# Substitutions in a nanobody against a helix-turn-helix protein

The target was a helix-turn-helix domain-containing protein from the Terrabacteria group: MTGALATQVRRLSSDLSLSQEELAALVGTSARTVARWAAGEASPQRLARQRLLELFAVGERLKNVLKPEDANLWIFTPNRLLEYDTPAERIGKGQFRDVLALIEALAEGVVL

The starting nanobody, numbered sequentially rather than by an antibody scheme: QVQLVESGGGLVQAGGSLRLSCAASGYTSGIVFMGWFRQAPGKEREGVAAMSRSGDSPLYADSVKGRFTISRDKGKNTVYLQMDSLKPEDTATYYCAALSYTDDGGFTTQWGQGTQVTVSS

Here is the predicted structure of the unmutated complex.
């Protein structure tokens, strides 16, 4: 569990070009905690684990559509289809369904 | 927490250039993203250009690629939009936006008041 989770955390960061601070904010924790997850030195508690699993799903979908640096910009850019919330704001509120639907639209050729 | 002040708008002839500035003040160390949006009368607001705090890969709307350049100063508290080869279609109110971390571990977006750009033919 801990080793597989650590690998997934590192992969997510690479696939979406996320700093530890950015990933921490998306999950609602500290950068130090994210660093410990990535190093296999800690396991997430219940809520953070749920958010991480949802975020892994977002990352898997998005990496097939955008290169890492473009994915990073997309996540943090206000989006008209989210009433100018960013995908990051929606993720931070636990609204992953809205973000996943938007990724499907992006995959079908919807532009910025 | 973060305040954004745009400047540099004005009236310019088609083919001309303008440089917009967006100065951020307050708790700027938490800024993750800054970008430019525009809204013309009767149209929806649209993204123009964006860059991340750490990124060297700016994103541009197709309609401005090759004509507009987003950049930032060394302190990363001010972003610029260099607008060259301006067209009447670029006439709009231009808004700066910044996404920042919040104290409770989330994000919030701040918008500037906007600066008017008018391109006459």
């Amino acid at each position: 569990m801990t080793g597989a989770l650590a690998t997934q955390v590192r992969r997510l960061s690479s696939d979406l070009s996320l700093s530890q601070e950015e990933l921490a904010a998306l999950v609602g924790t500290s950068a130090r905690t994210v660093a410990r997850w990535a190093a296999g030195e800690a396991s997430p508690q219940r809520l953070a684990r749920q958010r991480l699993l949802e975020l892994f799903a977002v990352g898997e979908r998005l990496k097939n559509v955008l290169k890492p640096e473009d994915a990073n910009l997309w996540i943090f850019t206000p989006n008209r289809l989210l009433e100018y919330d960013t995908p990051a704001e929606r993720i931070g509120k636990g609204q992953f369904r809205d973000v996943l639907a938007l990724i499907e639209a992006l995959a079908e050729g919807v532009v910025l | 927490q973060v305040q954004l002040v745009e400047s540099g708008g004005g009236l310019v002839q088609a083919g001309g250039s303008l440089r917009l500035s967006c100065a951020a003040s307050g708790y700027t160390s938490g800024i993750v993203f800054m970008g430019w949006f525009r809204q013309a009368p009767g149209k929806e607001r649209e993204g123009v250009a964006a860059m991340s705090r750490s990124g060297d890969s700016p994103l541009y709307a197709d309609s401005v690629k090759g004509r507009f350049t987003i950049s930032r100063d060394k302190g990363k508290n001010t972003v610029y939009l260099q607008m060259d080869s301006l067209k009447p279609e670029d006439t709009a109110t231009y808004y700066c936006a910044a996404l920042s971390y919040t104290d409770d571990g989330g994000f919030t977006t701040q918008w500037g008041q906007g600066t008017q750009v008018t391109v006459s033919s």

Every structure and outcome here was predicted by computer, and none was measured in a laboratory.

Mutant 1. With the starting nanobody as the baseline, P58T/T109S raised predicted affinity. In the binder's CDR3, S109 kept both the backbone and side-chain hydrogen bonds to target E89, so threonine's methyl group appeared dispensable. In CDR2, T58 brushed target L73, where proline had made no steady contact. These small differences did not explain the gain. The mutant became the working design.

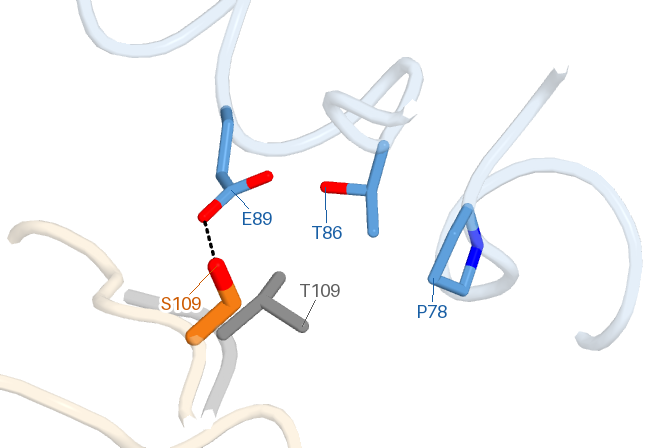
Binder T109S beside target P78, T86 and E89, with the old side chain gray, the new one orange and target residues blue. The close-ups each come from a single predicted structure, whose polar contacts are dashed; the text goes by what most predictions agree on, which may be fewer bonds.

Mutant 2. The binder with L99P/F107I was predicted to underperform the working design by a wide margin. In CDR3, L99 had rested against target F76, T86 and E89, while F107 covered a hydrophobic patch formed by target A25, L26, F76 and A88. The mutant could not be placed reliably on the target. Proline may have distorted the loop, or branched isoleucine may have fitted the patch poorly.

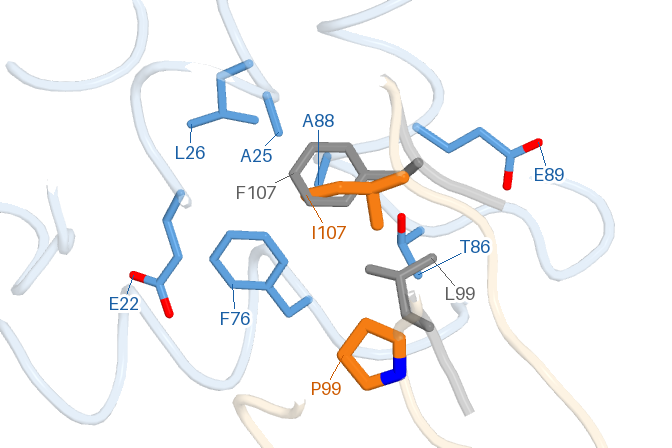
Binder L99P/F107I with target A25, L26, F76, T86, A88 and E89.

Mutant 3. For S57A/T108I, predicted binding was sharply down. S57 in CDR2 had lain against target E69 and hydrogen-bonded to target D70, whereas T108 in CDR3 only grazed target E89. No dependable binding arrangement emerged. Alanine lacks the hydroxyl needed for the bond to D70, a plausible cause, although isoleucine could also have contributed.

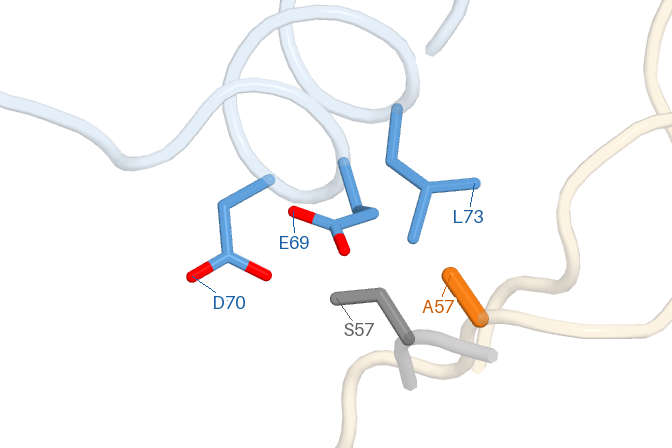
Binder S57A with target E69, D70 and L73.

Mutant 4. Relative to the working design, G105Q/S109D greatly lowered computed affinity. In CDR3, G105 had skimmed target A24, A25 and G28, and S109 had hydrogen-bonded to target E89. The mutant's placement was uncertain. Aspartate would replace a hydrogen-bond donor with a negative charge beside that glutamate, probably repelling it, while losing glycine may have restricted the loop.

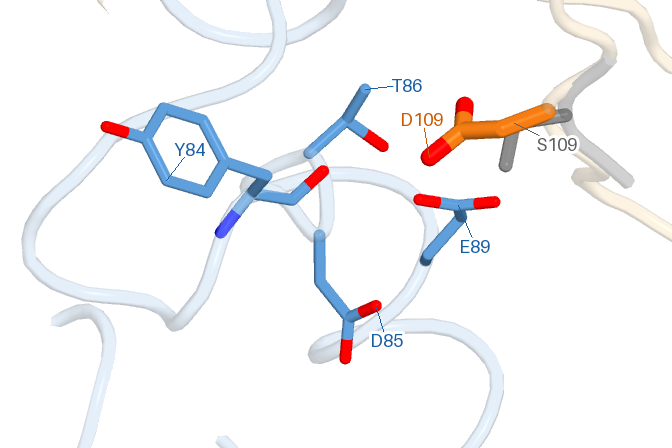
Binder S109D, overlaid on the earlier design's pose, with target Y84, D85, T86 and E89.

Mutant 5. The binder carrying G106V/F107L fell far short of the working design in predicted binding. G106 had lightly touched target A25, next to where the F107 ring met target A25, L26, F76 and A88. No trustworthy complex was obtained. Valine allows fewer backbone shapes than glycine and may have displaced this stretch of CDR3, but its effect could not be separated from leucine's.

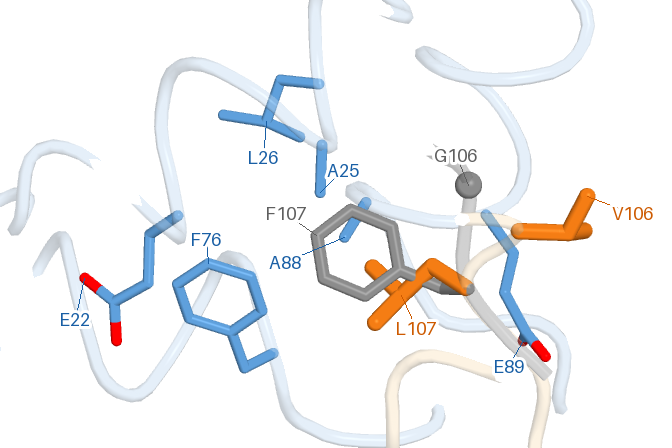
Binder G106V/F107L, overlaid on the earlier design's pose, with target A25, L26, F76 and A88.

Mutant 6. The prediction for F33A/L99Q was that binding went strongly up. Q99 in CDR3 preserved leucine's packing against target F76 and T86 and added hydrogen bonds to target T86 and E89, suggesting that an amide suited this partly polar site. In CDR1, F33 had pressed against target L73, F76, T77 and P78, whereas A33 only brushed the first two. Removing the ring may have let CDR2 settle closer: binder S57 gained a hydrogen bond to the backbone of target E69 and packing against target L73, and binder L59 reached target D70. Both substitutions were carried forward, their shares of the gain unknown.

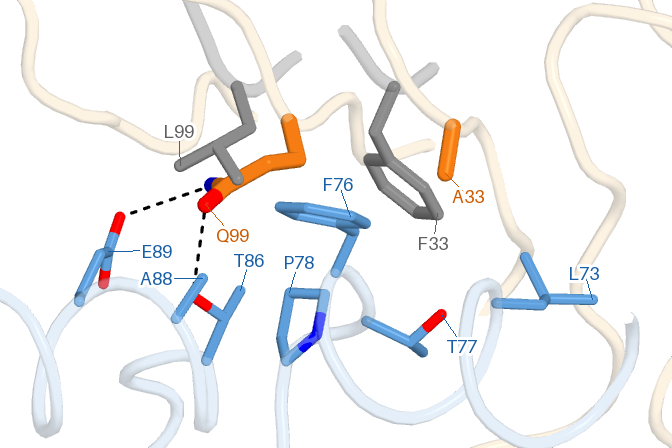
Binder F33A/L99Q with target L73, F76, T77, P78, T86 and E89.

Mutant 7. Against the updated working design, Q99A/T108R reduced predicted affinity severely. A99 retained only a faint contact with target F76 and could not reproduce glutamine's hydrogen bonds to target T86 and E89. Binder S109 lost its bonds to E89 as well. R108, despite its positive charge, grazed that glutamate just as threonine had. The loss of this polar network was the likeliest explanation.

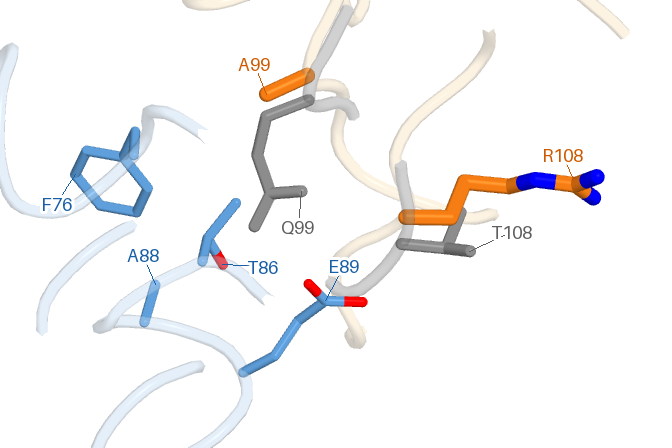
Binder Q99A/T108R with target F76, T86, A88 and E89.

Mutant 8. The binder with Y101L/T108K was predicted to outbind the working design. In CDR3, Y101 had leaned on target E21 and A25, while the smaller leucine lay against target E21 and E22. K108 remained at the fringe of target E89. Leucine may have fitted the helix better, or lysine may have complemented the acidic surroundings, though no salt bridge appeared. Both joined the working design.

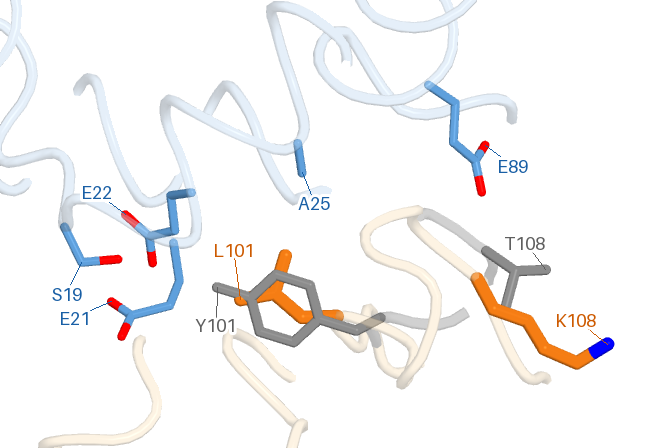
Binder Y101L/T108K with target E21, E22, A25 and E89.

Mutant 9. For S57Y/Q99K, computed binding dropped steeply. Binder S57 had hydrogen-bonded to target D70 and the E69 backbone, and binder Q99 to target T86 and E89. With both replaced, no reliable pose was found. Tyrosine was probably too large for serine's niche, and lysine, although opposite in charge to glutamate, cannot both donate and accept hydrogen bonds as an amide can.

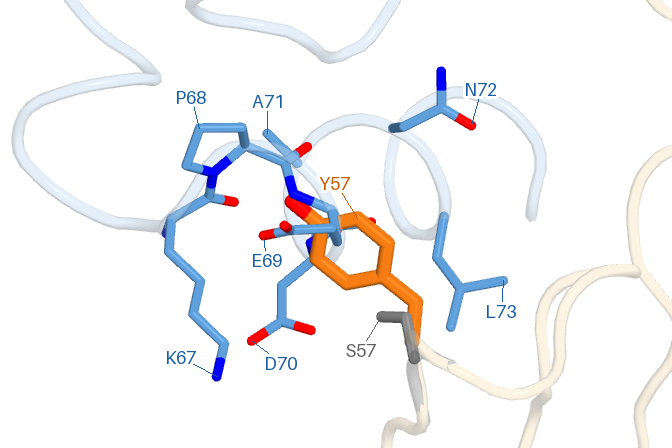
Binder S57Y, overlaid on the earlier design's pose, with target E69, D70 and L73.

Mutant 10. M51L/F107L kept predicted affinity at about the working design's level. Position 51 in CDR2 made only glancing contact with target L73 before and after. L107 held on to target A25, F76 and A88, losing L26 but picking up E89. An aromatic ring thus seemed unnecessary here. That cast suspicion on G106V in mutant 5, although the background had since changed. Neither substitution was kept.

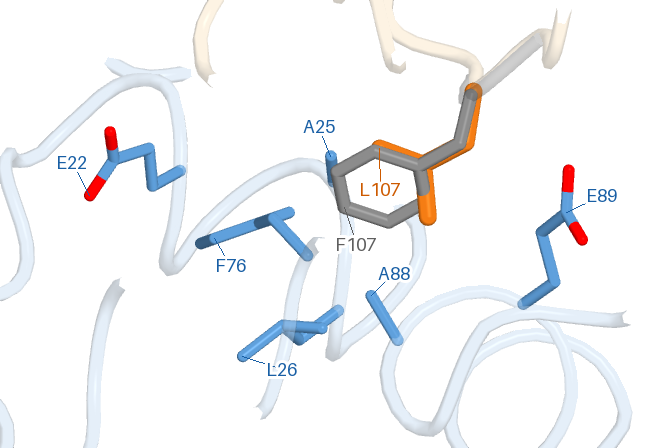
Binder F107L with target A25, L26, F76, A88 and E89.

Mutant 11. The binder with S52N/S57E trailed the working design in modelled affinity. N52, like serine, merely brushed target L73. E57 still lay against target E69 but lost serine's hydrogen bonds and brought a negative charge near two acidic residues, the probable cost. Contacts shifted elsewhere too: binder A33 lost its packing against target F76 and binder A50 against target L73 and T77, while binder V32 and F37 reached target E22 and T77, respectively.

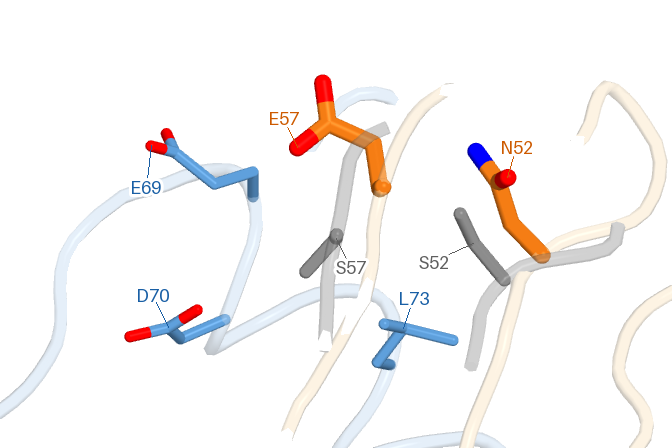
Binder S52N/S57E with target E69, D70 and L73.

Mutant 12. The computed call for A50L/L101D was that binding went far down. The small A50 in CDR2 had nestled against target L73 and T77, and L101 in CDR3 against target E21 and E22. The mutant had no well-defined placement. Leucine may have overfilled the first site, and aspartate may have been repelled by the glutamates at the second.

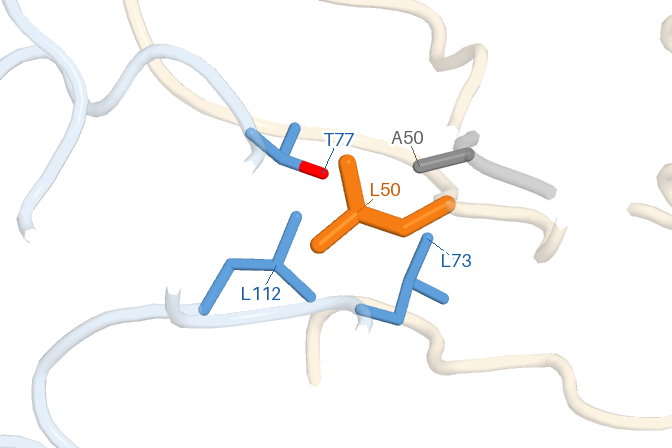
Binder A50L with target L73, T77 and L112.

Mutant 13. Compared with the working design, L59Y/F107V cut predicted affinity heavily. L59 in CDR2 had fitted among target D70, L73, W74 and V111, while F107 covered the patch around target A25 and F76. The complex could not be modelled with confidence. Tyrosine may have been too bulky for the former site, or valine too short for the latter.

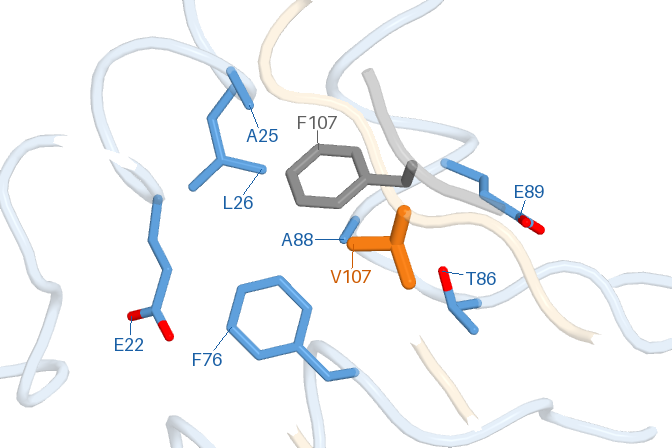
Binder F107V, overlaid on the earlier design's pose, with target A25, L26, F76 and A88.

Mutant 14. The binder with S57Q/L59Y was expected to bind much more weakly than the working design. Q57 lay against target E69 without serine's hydrogen bonds, and Y59 exchanged leucine's broad packing for a slight touch on target L73. Binder A33 and A50 lost their packing against target F76 and T77, respectively, although binder V32 reached target E22. The larger side chains apparently kept CDR2 from seating closely.

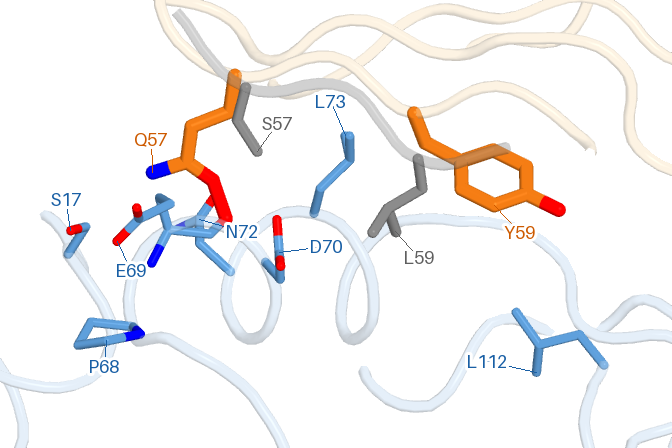
Binder S57Q/L59Y with target E69, D70, L73 and L112.

Mutant 15. For S52N/S54A, predicted binding was essentially flat. In CDR2, N52 met target L73 more fully than serine had, while position 54 still made no lasting contact. The salt bridge from framework E44 to target R80 disappeared without an evident net cost. Tolerance of S52N here suggested that S57E had driven the decline in mutant 11. The working design stayed unchanged.

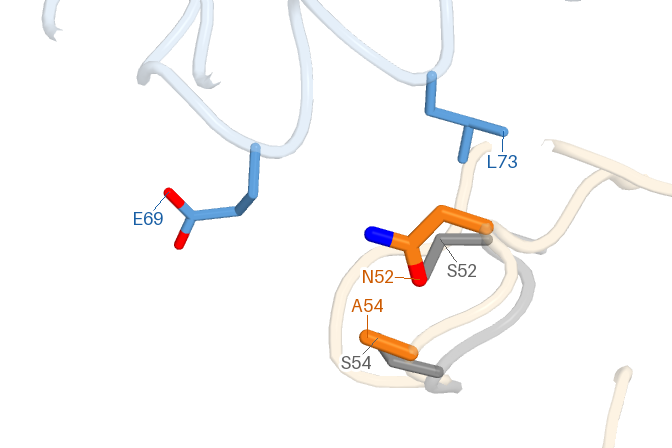
Binder S52N/S54A with target E69 and L73.

Mutant 16. With the working design as the baseline, D56G/Q99L greatly lowered modelled affinity. The restored L99 packed against target F76, T86 and E89 but made no hydrogen bonds to them, again pointing to the value of the amide. Yet CDR2 changed too: G56 brushed target E69, where aspartate had made no steady contact, and binder L59 lost target V111. The glycine could therefore have shared the blame.

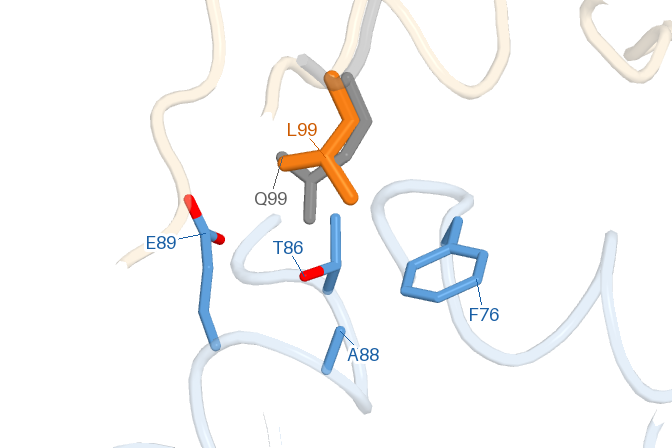
Binder Q99L with target F76, T86, A88 and E89.

Mutant 17. The binder with S52P/S57G was predicted to underperform the working design. P52 sat more firmly against target L73, but G57 only skimmed target E69, D70 and L73, and serine's hydrogen bonds were gone. Small size alone seemed insufficient at position 57, although proline may also have altered the CDR2 backbone. The pair was not kept.

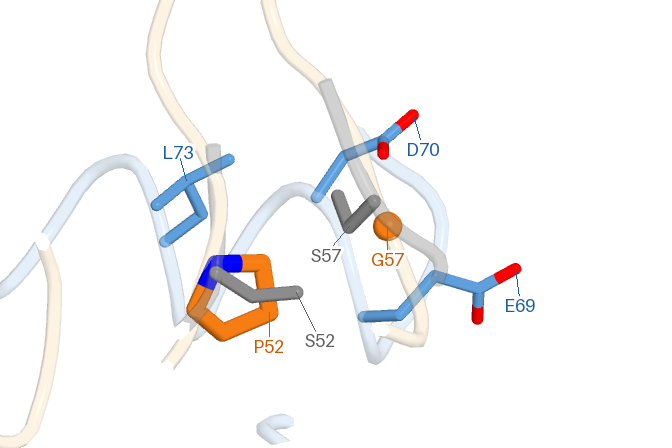
Binder S52P/S57G with target E69, D70 and L73.

The best design overall was mutant 8, carrying F33A/P58T/L99Q/Y101L/T108K/T109S and predicted to bind far better than the starting nanobody: QVQLVESGGGLVQAGGSLRLSCAASGYTSGIVAMGWFRQAPGKEREGVAAMSRSGDSTLYADSVKGRFTISRDKGKNTVYLQMDSLKPEDTATYYCAAQSLTDDGGFKSQWGQGTQVTVSS

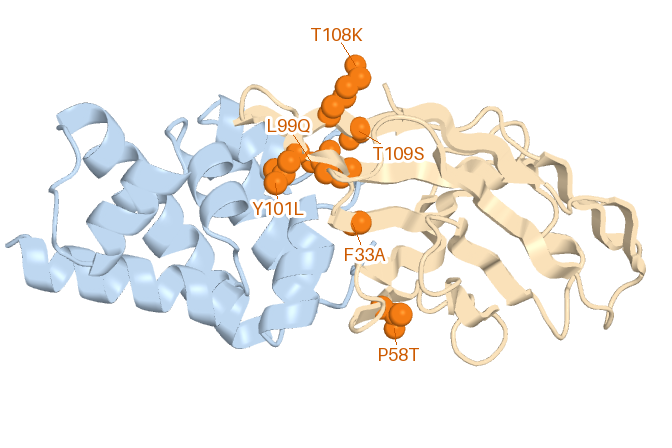
The whole final complex, with the target pale blue, the binder pale orange and side chains that differ from the start as orange spheres.

The predictions favored two polar anchors on the binder. One was serine at 57, hydrogen-bonding to target D70 and the E69 backbone; every mutant that replaced it fared worse. The other was glutamine at 99 with a hydroxyl at 109, together engaging target T86 and E89. Because substitutions came in pairs, these and other single-position preferences remained inferences.

Around those anchors, the models favored compact hydrophobic packing: alanines at binder 33 and 50 against target L73, F76 and T77, leucine at 59 beside target W74, leucine at 101 along target E21 and E22, and phenylalanine or leucine at 107 over target A25, F76 and A88. Framework F37, E44, R45 and W111 met the target loop bearing P78, R80 and Y84, but were never varied. The predictions argued against acidic side chains at binder 57, 101 and 109, which faced target carboxylates, against extra bulk at 50, 57 and 59, and, more tentatively, against stiffening CDR3 with proline at 99 or by replacing its glycines at 105 and 106.